Client: The target is a DUF1652 domain-containing protein from an unclassified Pseudomonas.

Target sequence: MFLSALELRNIIESSFLPKRCQCTLSPDLSMTVKVYSDRETDHLDLFVTGIDAQRLNGCREIKELLVGLRSDLEHHVIEHPYSSKSKAH

Starting nanobody sequence: QVQLVESGGGLVQPGGRLRLSCAASGFTFRIFIMQWYRQSPGTERELVAAILIKVGITDYGDSVKGRFTISRDNAKTTVYLEMNSLKPEDTATYYCSALEGATEYWGRGTQVTVSS

A model of the two together, with the target as the first chain:
């Protein structure tokens, strides 16, 4: 069963409340996540690019993404390309 | 703070059935994923079942697939684990887990014992 782009964006954007989160999906299914500061207008607390949305098709994959993004936010890793633990060549 | 309350565990004979419940409360935002894990003495905790609350997508551990069913009641933020065709190997403490955003919370667990 596949998530729609809308459903996936809703899950991710809602996962960081009360912080504003913007999740965008490009035509090649590369996803970008921005989490904004709740105290500084237009300041980003997190900016992660290159997320492969096609791999986000189950509870485990979505949990891993969200936990990783939260960890980055907590450790002040503000801007980076996404790296998945399950990456294969 | 999120609190998770499991119920429905007990002693049952092989081939029997049980239904576990896990009710979530105390959350400020939305619970996205709820899960059942289990652990037997001397083993690592293993995933039994998971559900994406809003959309109903489910995952199962290989050892329970086809025998166990996770379901939800979104009005109460409660999940159920229907356990059929129970085997002695299913004997374990069953733990409920939930994600509020990316923060993971755990219940105290409920004991399931399958023995003749």
């Amino acid at each position: 069963m596949f998530l729609s782009a809308l459903e996936l964006r809703n899950i991710i954007e809602s996962s960081f409340l009360p912080k504003r989160c913007q999740c965008t999906l490009s035509p090649d299914l590369s996803m970008t996540v921005k989490v904004y500061s709740d105290r500084e207008t237009d300041h980003l607390d997190l900016f992660v690019t290159g997320i492969d949305a096609q791999r986000l098709n189950g509870c485990r994959e979505i949990k891993e993404l969200l936990v990783g993004l939260r960890s980055d936010l907590e450790h002040h890793v503000i801007e980076h390309p996404y790296s998945s633990k399950s990456k294969a060549h | 703070q999120v609190q998770l309350v499991e119920s429905g565990g007990g002693l049952v004979q092989p081939g029997g059935r049980l239904r576990l419940s896990c009710a979530a409360s105390g959350f400020t935002f939305r619970i996205f994923i709820m899960q059942w894990y289990r652990q037997s003495p001397g083993t690592e905790r293993e995933l039994v079942a998971a559900i994406l609350i809003k959309v109903g997508i489910t995952d199962y551990g290989d050892s329970v697939k086809g025998r166990f069913t996770i379901s939800r009641d979104n009005a109460k933020t409660t999940v159920y684990l229907e356990m059929n065709s129970l085997k002695p190997e299913d004997t374990a403490t069953y733990y409920c887990s939930a994600l509020e955003g990316a923060t993971e919370y755990w219940g105290r667990g409920t004991q399931v014992t399958v023995s003749s």

Consultant: All structures and binding changes discussed here are computed predictions, not laboratory measurements.

Client: With each chain numbered sequentially, what does changing the binder's leucine 52 to valine do?

Consultant: Predicted affinity falls. Leu52, in CDR2, rests against the target's Ile11, and shorter valine may not reach it. The model cannot place this design reliably, so the starting nanobody remains the parent sequence.

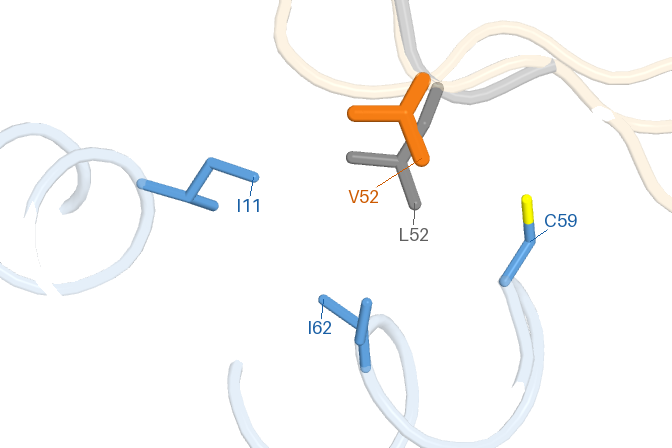
Leucine 52 to valine, with the old side chain gray, the new one orange, and target Ile11, Cys59 and Ile62 blue. Here and below, any dashes link polar atoms that lie close in one sampled model; the discussion ignores those that don't recur across predictions.

Client: What about arginine 30 to lysine together with aspartate 59 to glycine?

Consultant: That design is far less likely to bind, by the model. Arg30 in CDR1 only grazes the target's Asn10 and Ser14, as Asp59 in CDR2 does the target's Cys59 and Arg60. These light contacts don't explain the loss, and no dependable complex emerges.

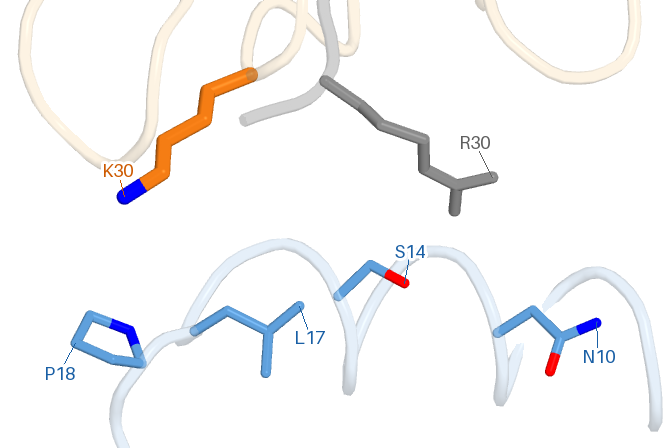
Arginine 30 to lysine, near target Asn10, Ser14 and Leu17.

Client: And aspartate 59 to histidine, alone?

Consultant: Predicted affinity falls sharply, and the binder's placement is uncertain. Its Asp59 seems to matter despite little direct contact, perhaps because the negative charge complements the target's Arg60.

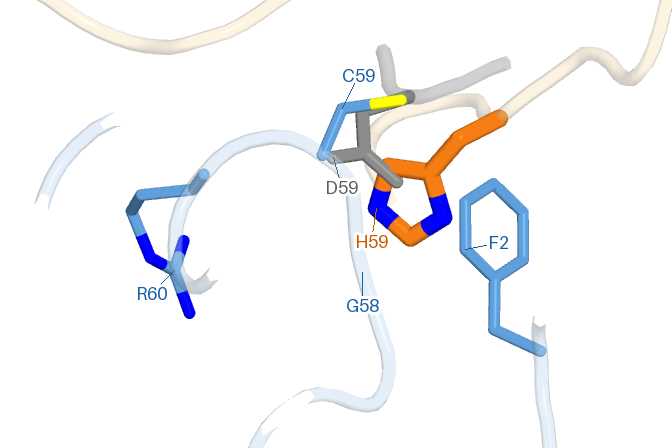
Aspartate 59 to histidine, near target Cys59 and Arg60.

Client: How does phenylalanine 32 to leucine fare?

Consultant: Predicted affinity is about level, and the parent sequence stays. The CDR1 ring covers Ile11, Ser14 and Ser15 on a target helix, whereas leucine keeps only Ser15. The binder's Val55 and Ala102 also lose the target's Leu3 and Leu66, respectively. The contacts don't explain why this costs so little.

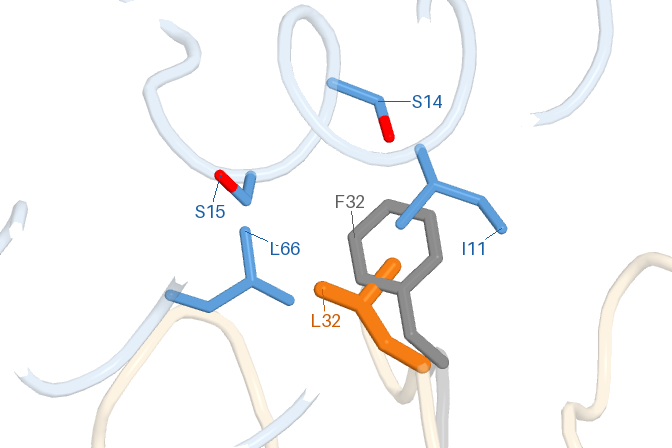
Phenylalanine 32 to leucine, beside target Ile11, Ser14 and Ser15.

Client: Suppose we change leucine 52 to arginine?

Consultant: By the model, binding becomes much less likely. There is no trustworthy structure, but a long, charged side chain probably suits the target's hydrophobic Ile11 less well than leucine does.

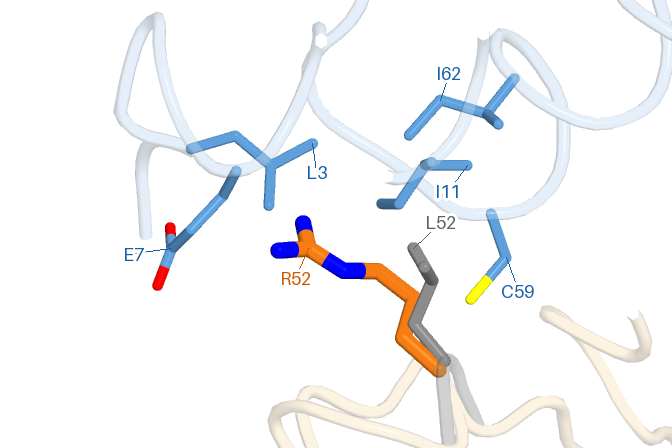
Leucine 52 to arginine, overlaid on the parent pose near target Leu3, Glu7 and Ile11.

Client: What comes of aspartate 59 to tyrosine plus alanine 102 to lysine?

Consultant: A large fall in predicted affinity, with no reliable placement. Ala102 in CDR3 sits against the target's Leu66 and Arg70. The design removes an acid near the target's Arg60 and adds a positive charge near its Arg70, so either substitution could be responsible.

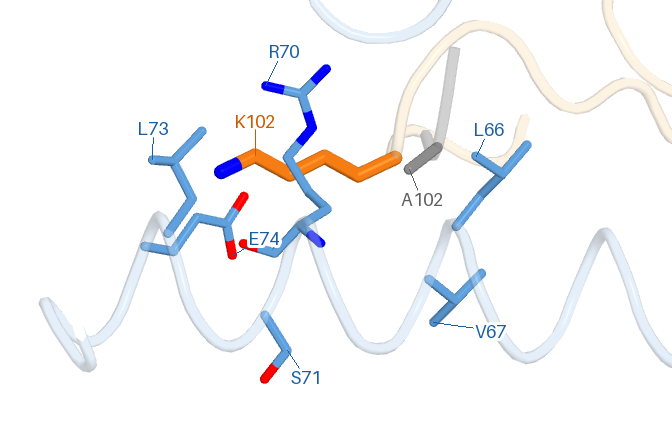
Alanine 102 to lysine, overlaid on the parent pose near target Leu66, Arg70 and Glu74.

Client: What does glycine 101 to asparagine do?

Consultant: Predicted affinity rises, and this design becomes the parent sequence. The CDR3 glycine merely brushes the target's Ser15 and Leu66. Asparagine lies against the target's Phe16, hydrogen-bonds to the backbone of neighbouring Leu17, and uses its own backbone to bond with the target's Arg70. Its amide plausibly helps by engaging exposed backbone in a target loop. The binder's Leu99 and Ala102 also gain target Leu66 and Phe16, respectively, although its Asp59 now lies near the target's like-charged Glu61.

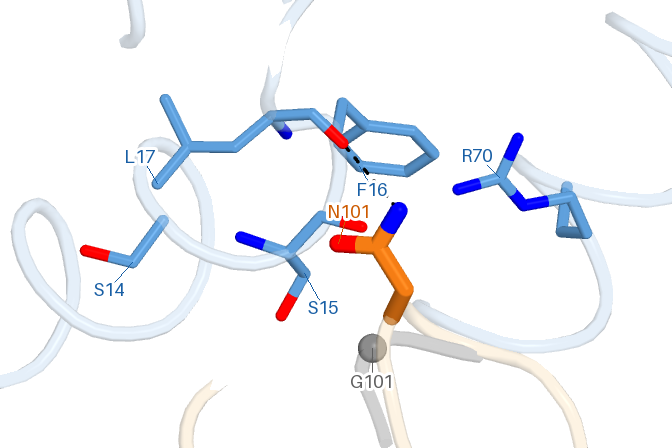
Glycine 101 to asparagine, with target Phe16, Leu17 and Arg70.

Client: From there, how about phenylalanine 29 to threonine?

Consultant: Predicted affinity falls steeply. Phe29 in CDR1 leans on the target's Leu17, while threonine finds no lasting contact, presumably being too short. The binder's Asn101 also slips off target Phe16, and its Val55 off target Leu3, though its Phe32 picks up target Ser15.

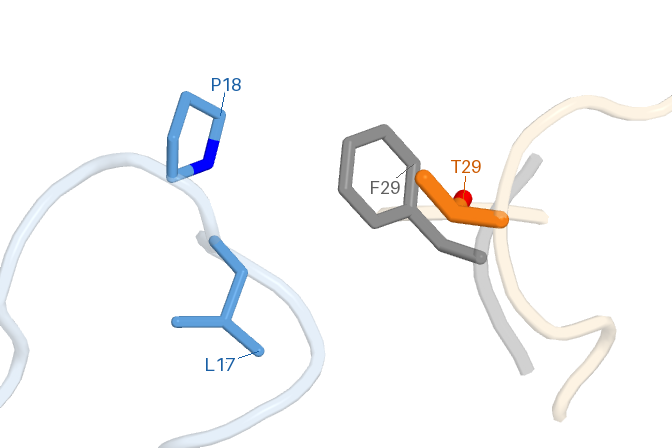
Phenylalanine 29 to threonine, beside target Leu17 and Pro18.

Client: And isoleucine 33 to valine?

Consultant: The model makes this design much less likely to bind. Ile33 in CDR1 nestles against the target's helical Ile62 and Lys63. Valine is just one carbon smaller, which suggests a close fit is needed, but its own contacts cannot be predicted with confidence.

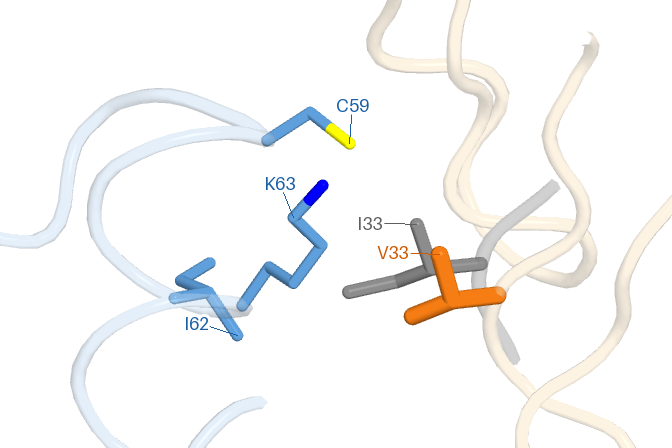
Isoleucine 33 to valine, near target Cys59, Ile62 and Lys63.

Client: What about leucine 99 to isoleucine with threonine 103 to tryptophan?

Consultant: Predicted affinity rises greatly, and both CDR3 substitutions join the parent sequence. Leu99 touches the target's Lys63 and Leu66, and isoleucine keeps only Lys63. Thr103 scarcely reaches the target's Arg70, whereas tryptophan lies against both Arg70 and Glu74. The binder's Asn101 also adds a hydrogen bond to the backbone of target Phe16. A broad indole ring can cover the carbon stems of long charged side chains, which may explain the gain, but neither substitution appears alone.

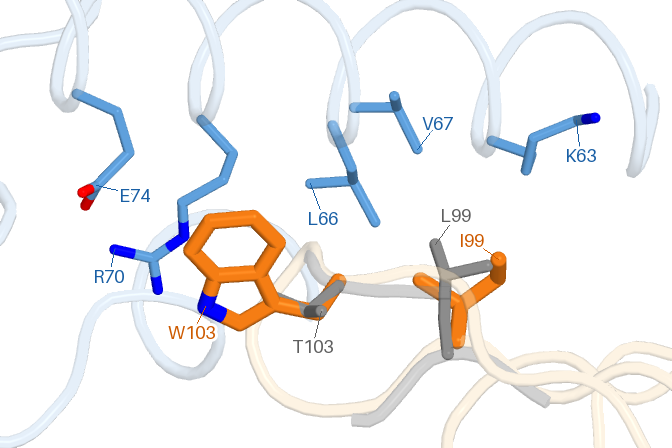
Leucine 99 to isoleucine and threonine 103 to tryptophan, with target Lys63, Leu66, Arg70 and Glu74.

Client: How do phenylalanine 32 to tryptophan and alanine 102 to glutamate fare together?

Consultant: Binding is far less likely, by the model, and no clear arrangement emerges. In the parent sequence, Phe32 meets the target's Ile11 and Ser14, and Ala102 fits among the target's Phe16, Leu66 and Arg70. Tryptophan may be too bulky, or glutamate may bury a charge in a partly hydrophobic spot.

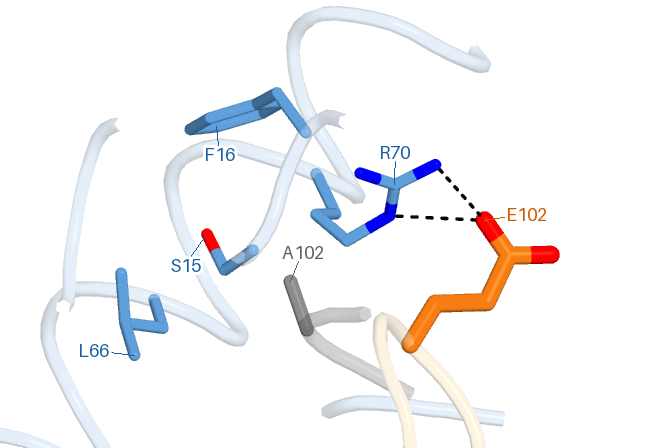
Alanine 102 to glutamate, among target Phe16, Leu66 and Arg70.

Client: And phenylalanine 29 to isoleucine with tryptophan 103 to glutamine?

Consultant: Predicted affinity falls a long way. Ile29 loses the ring's contact with the target's Leu17, while Gln103 still touches the target's Arg70 and hydrogen-bonds to its Glu74. The binder's Asn101 gains a bond to Arg70 but loses those to the target backbone at Phe16 and Leu17. New contacts from binder Arg30 to target Leu17 and binder Ile57 to target Met1 apparently don't compensate. Losing either aromatic ring could be the cause.

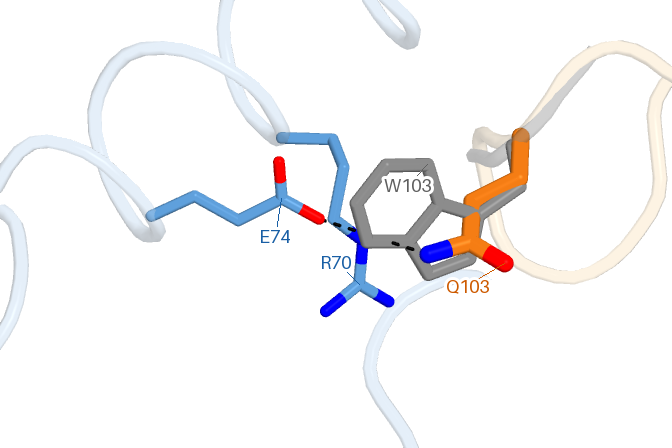
Tryptophan 103 to glutamine, beside target Arg70 and Glu74.

Client: What does phenylalanine 29 to tyrosine do?

Consultant: This design is more likely to bind, by the model, and becomes the parent sequence. Tyrosine keeps the contact with the target's Leu17 that threonine and isoleucine lose, suggesting that an aromatic ring supplies the necessary reach. The binder's Leu52 also regains target Ile11. No specific partner for the new hydroxyl is evident.

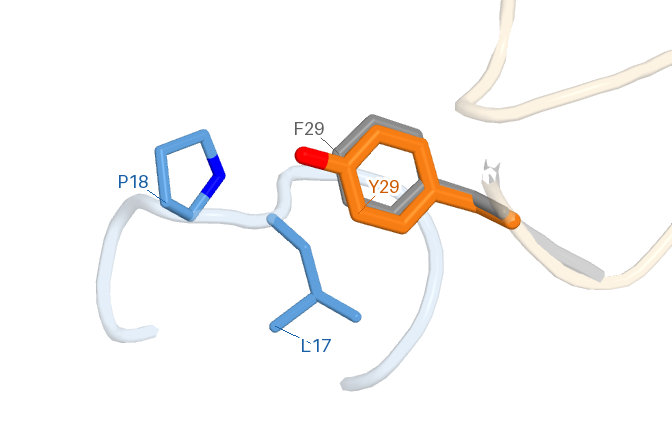
Phenylalanine 29 to tyrosine, beside target Leu17 and Pro18.

Client: How about isoleucine 57 to methionine?

Consultant: Predicted affinity hardly moves, so the substitution is not kept. This CDR2 position trades the target's Leu3 for its Met1, Gly58 and Cys59. The binder's Gln35, Leu47 and Asp59 pick up target Lys63, Arg60 and Gly58, respectively, without apparent benefit.

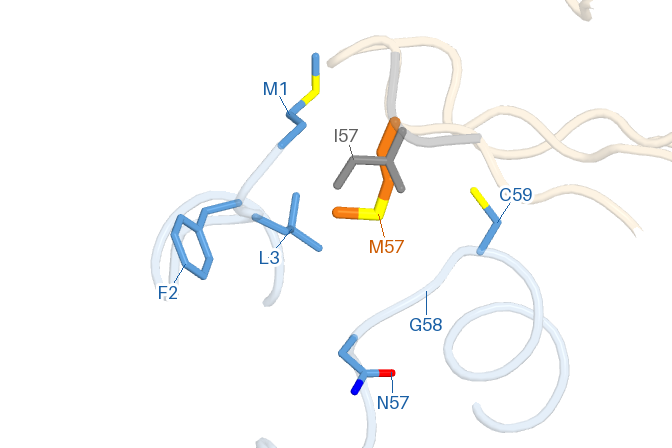
Isoleucine 57 to methionine, near target Met1, Leu3, Gly58 and Cys59.

Client: And isoleucine 57 to leucine?

Consultant: It is about as likely to bind, by the model, and Ile57 stays. Leucine touches the target's Gly58 instead of Leu3, and the binder's Gln35 again meets target Lys63. This position seems to accept several hydrophobic shapes.

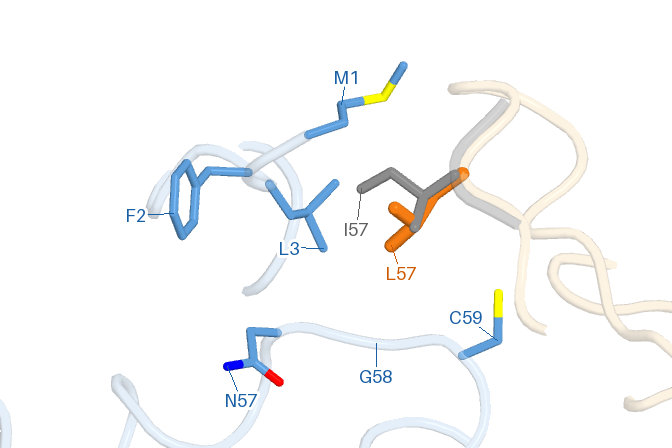
Isoleucine 57 to leucine, near target Leu3 and Gly58.

Client: What happens with alanine 50 to phenylalanine?

Consultant: Predicted affinity falls heavily. Either side chain at this CDR2 position touches the target's Cys59, but with the ring present, the binder's Ile33, Leu52 and Val55 lose target Ile62, Ile11 and Leu3, respectively. The extra bulk probably props the surfaces apart.

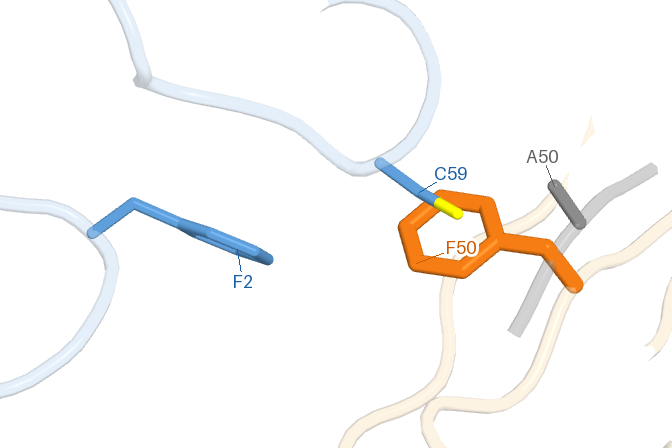
Alanine 50 to phenylalanine, beside target Phe2 and Cys59.

Client: And glutamate 104 to tryptophan?

Consultant: By the model, that design is far less likely to bind. Glu104 in CDR3 forms a salt bridge with the target's Lys63, whereas tryptophan only rests against it. The binder's Gln35 gains a hydrogen bond to that lysine, but its Ile33 loses target Ile62, and its Leu52 leaves target Leu3 and Ile11 for Cys59. The missing charge pair and disturbed packing probably both contribute.

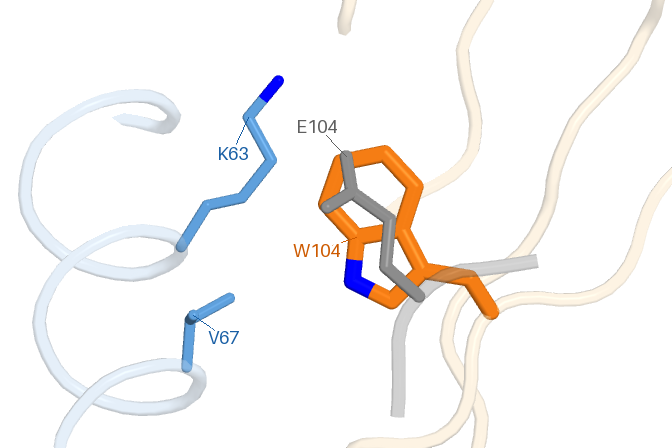
Glutamate 104 to tryptophan, beside target Lys63 and Val67.

Client: Which design is best overall?

Consultant: The one combining phenylalanine 29 to tyrosine, leucine 99 to isoleucine, glycine 101 to asparagine and threonine 103 to tryptophan. Its predicted affinity is far above the starting nanobody's, and its interface is confidently modelled.

Final sequence: QVQLVESGGGLVQPGGRLRLSCAASGFTYRIFIMQWYRQSPGTERELVAAILIKVGITDYGDSVKGRFTISRDNAKTTVYLEMNSLKPEDTATYYCSAIENAWEYWGRGTQVTVSS

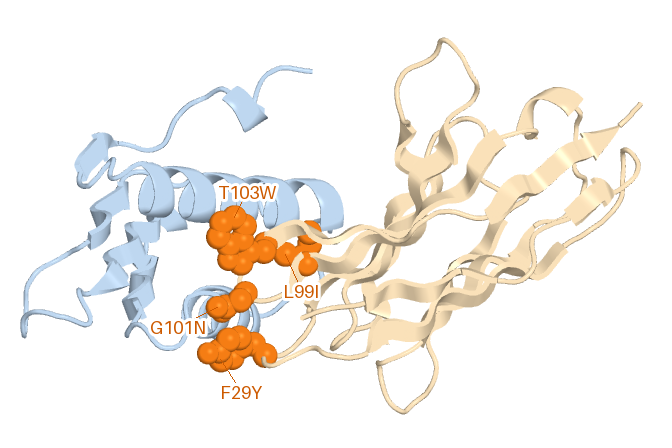
The final complex, with the target pale blue, the binder pale orange and the substituted side chains as orange spheres.

Client: So what does this target want from a binder?

Consultant: The predictions favor a CDR3 that engages both a loop and a helix of the target: Asn101 bonding to the backbone of target Phe16 and Leu17, small Ala102 beside target Leu66, and Trp103, introduced along with Ile99, across target Arg70 and Glu74. Around the target's Lys63, the modelled binder supplies an acid at 104, a hydrogen bond from framework Tyr37, and packing from Ile33 and Ile99.

Elsewhere in the binder, they favor an aromatic ring at 29, preferably tyrosine, a small residue at 50, leucine at 52, and aspartate at 59, which forms a salt bridge with the target's Arg60 in the final design. Position 57 tolerates methionine or leucine, and 32 tolerates leucine in the starting sequence. The predictions argue against shortening the side chains at 29, 33 or 52, adding bulk at 50, placing a positive charge at 52, or removing the acids at 59 and 104.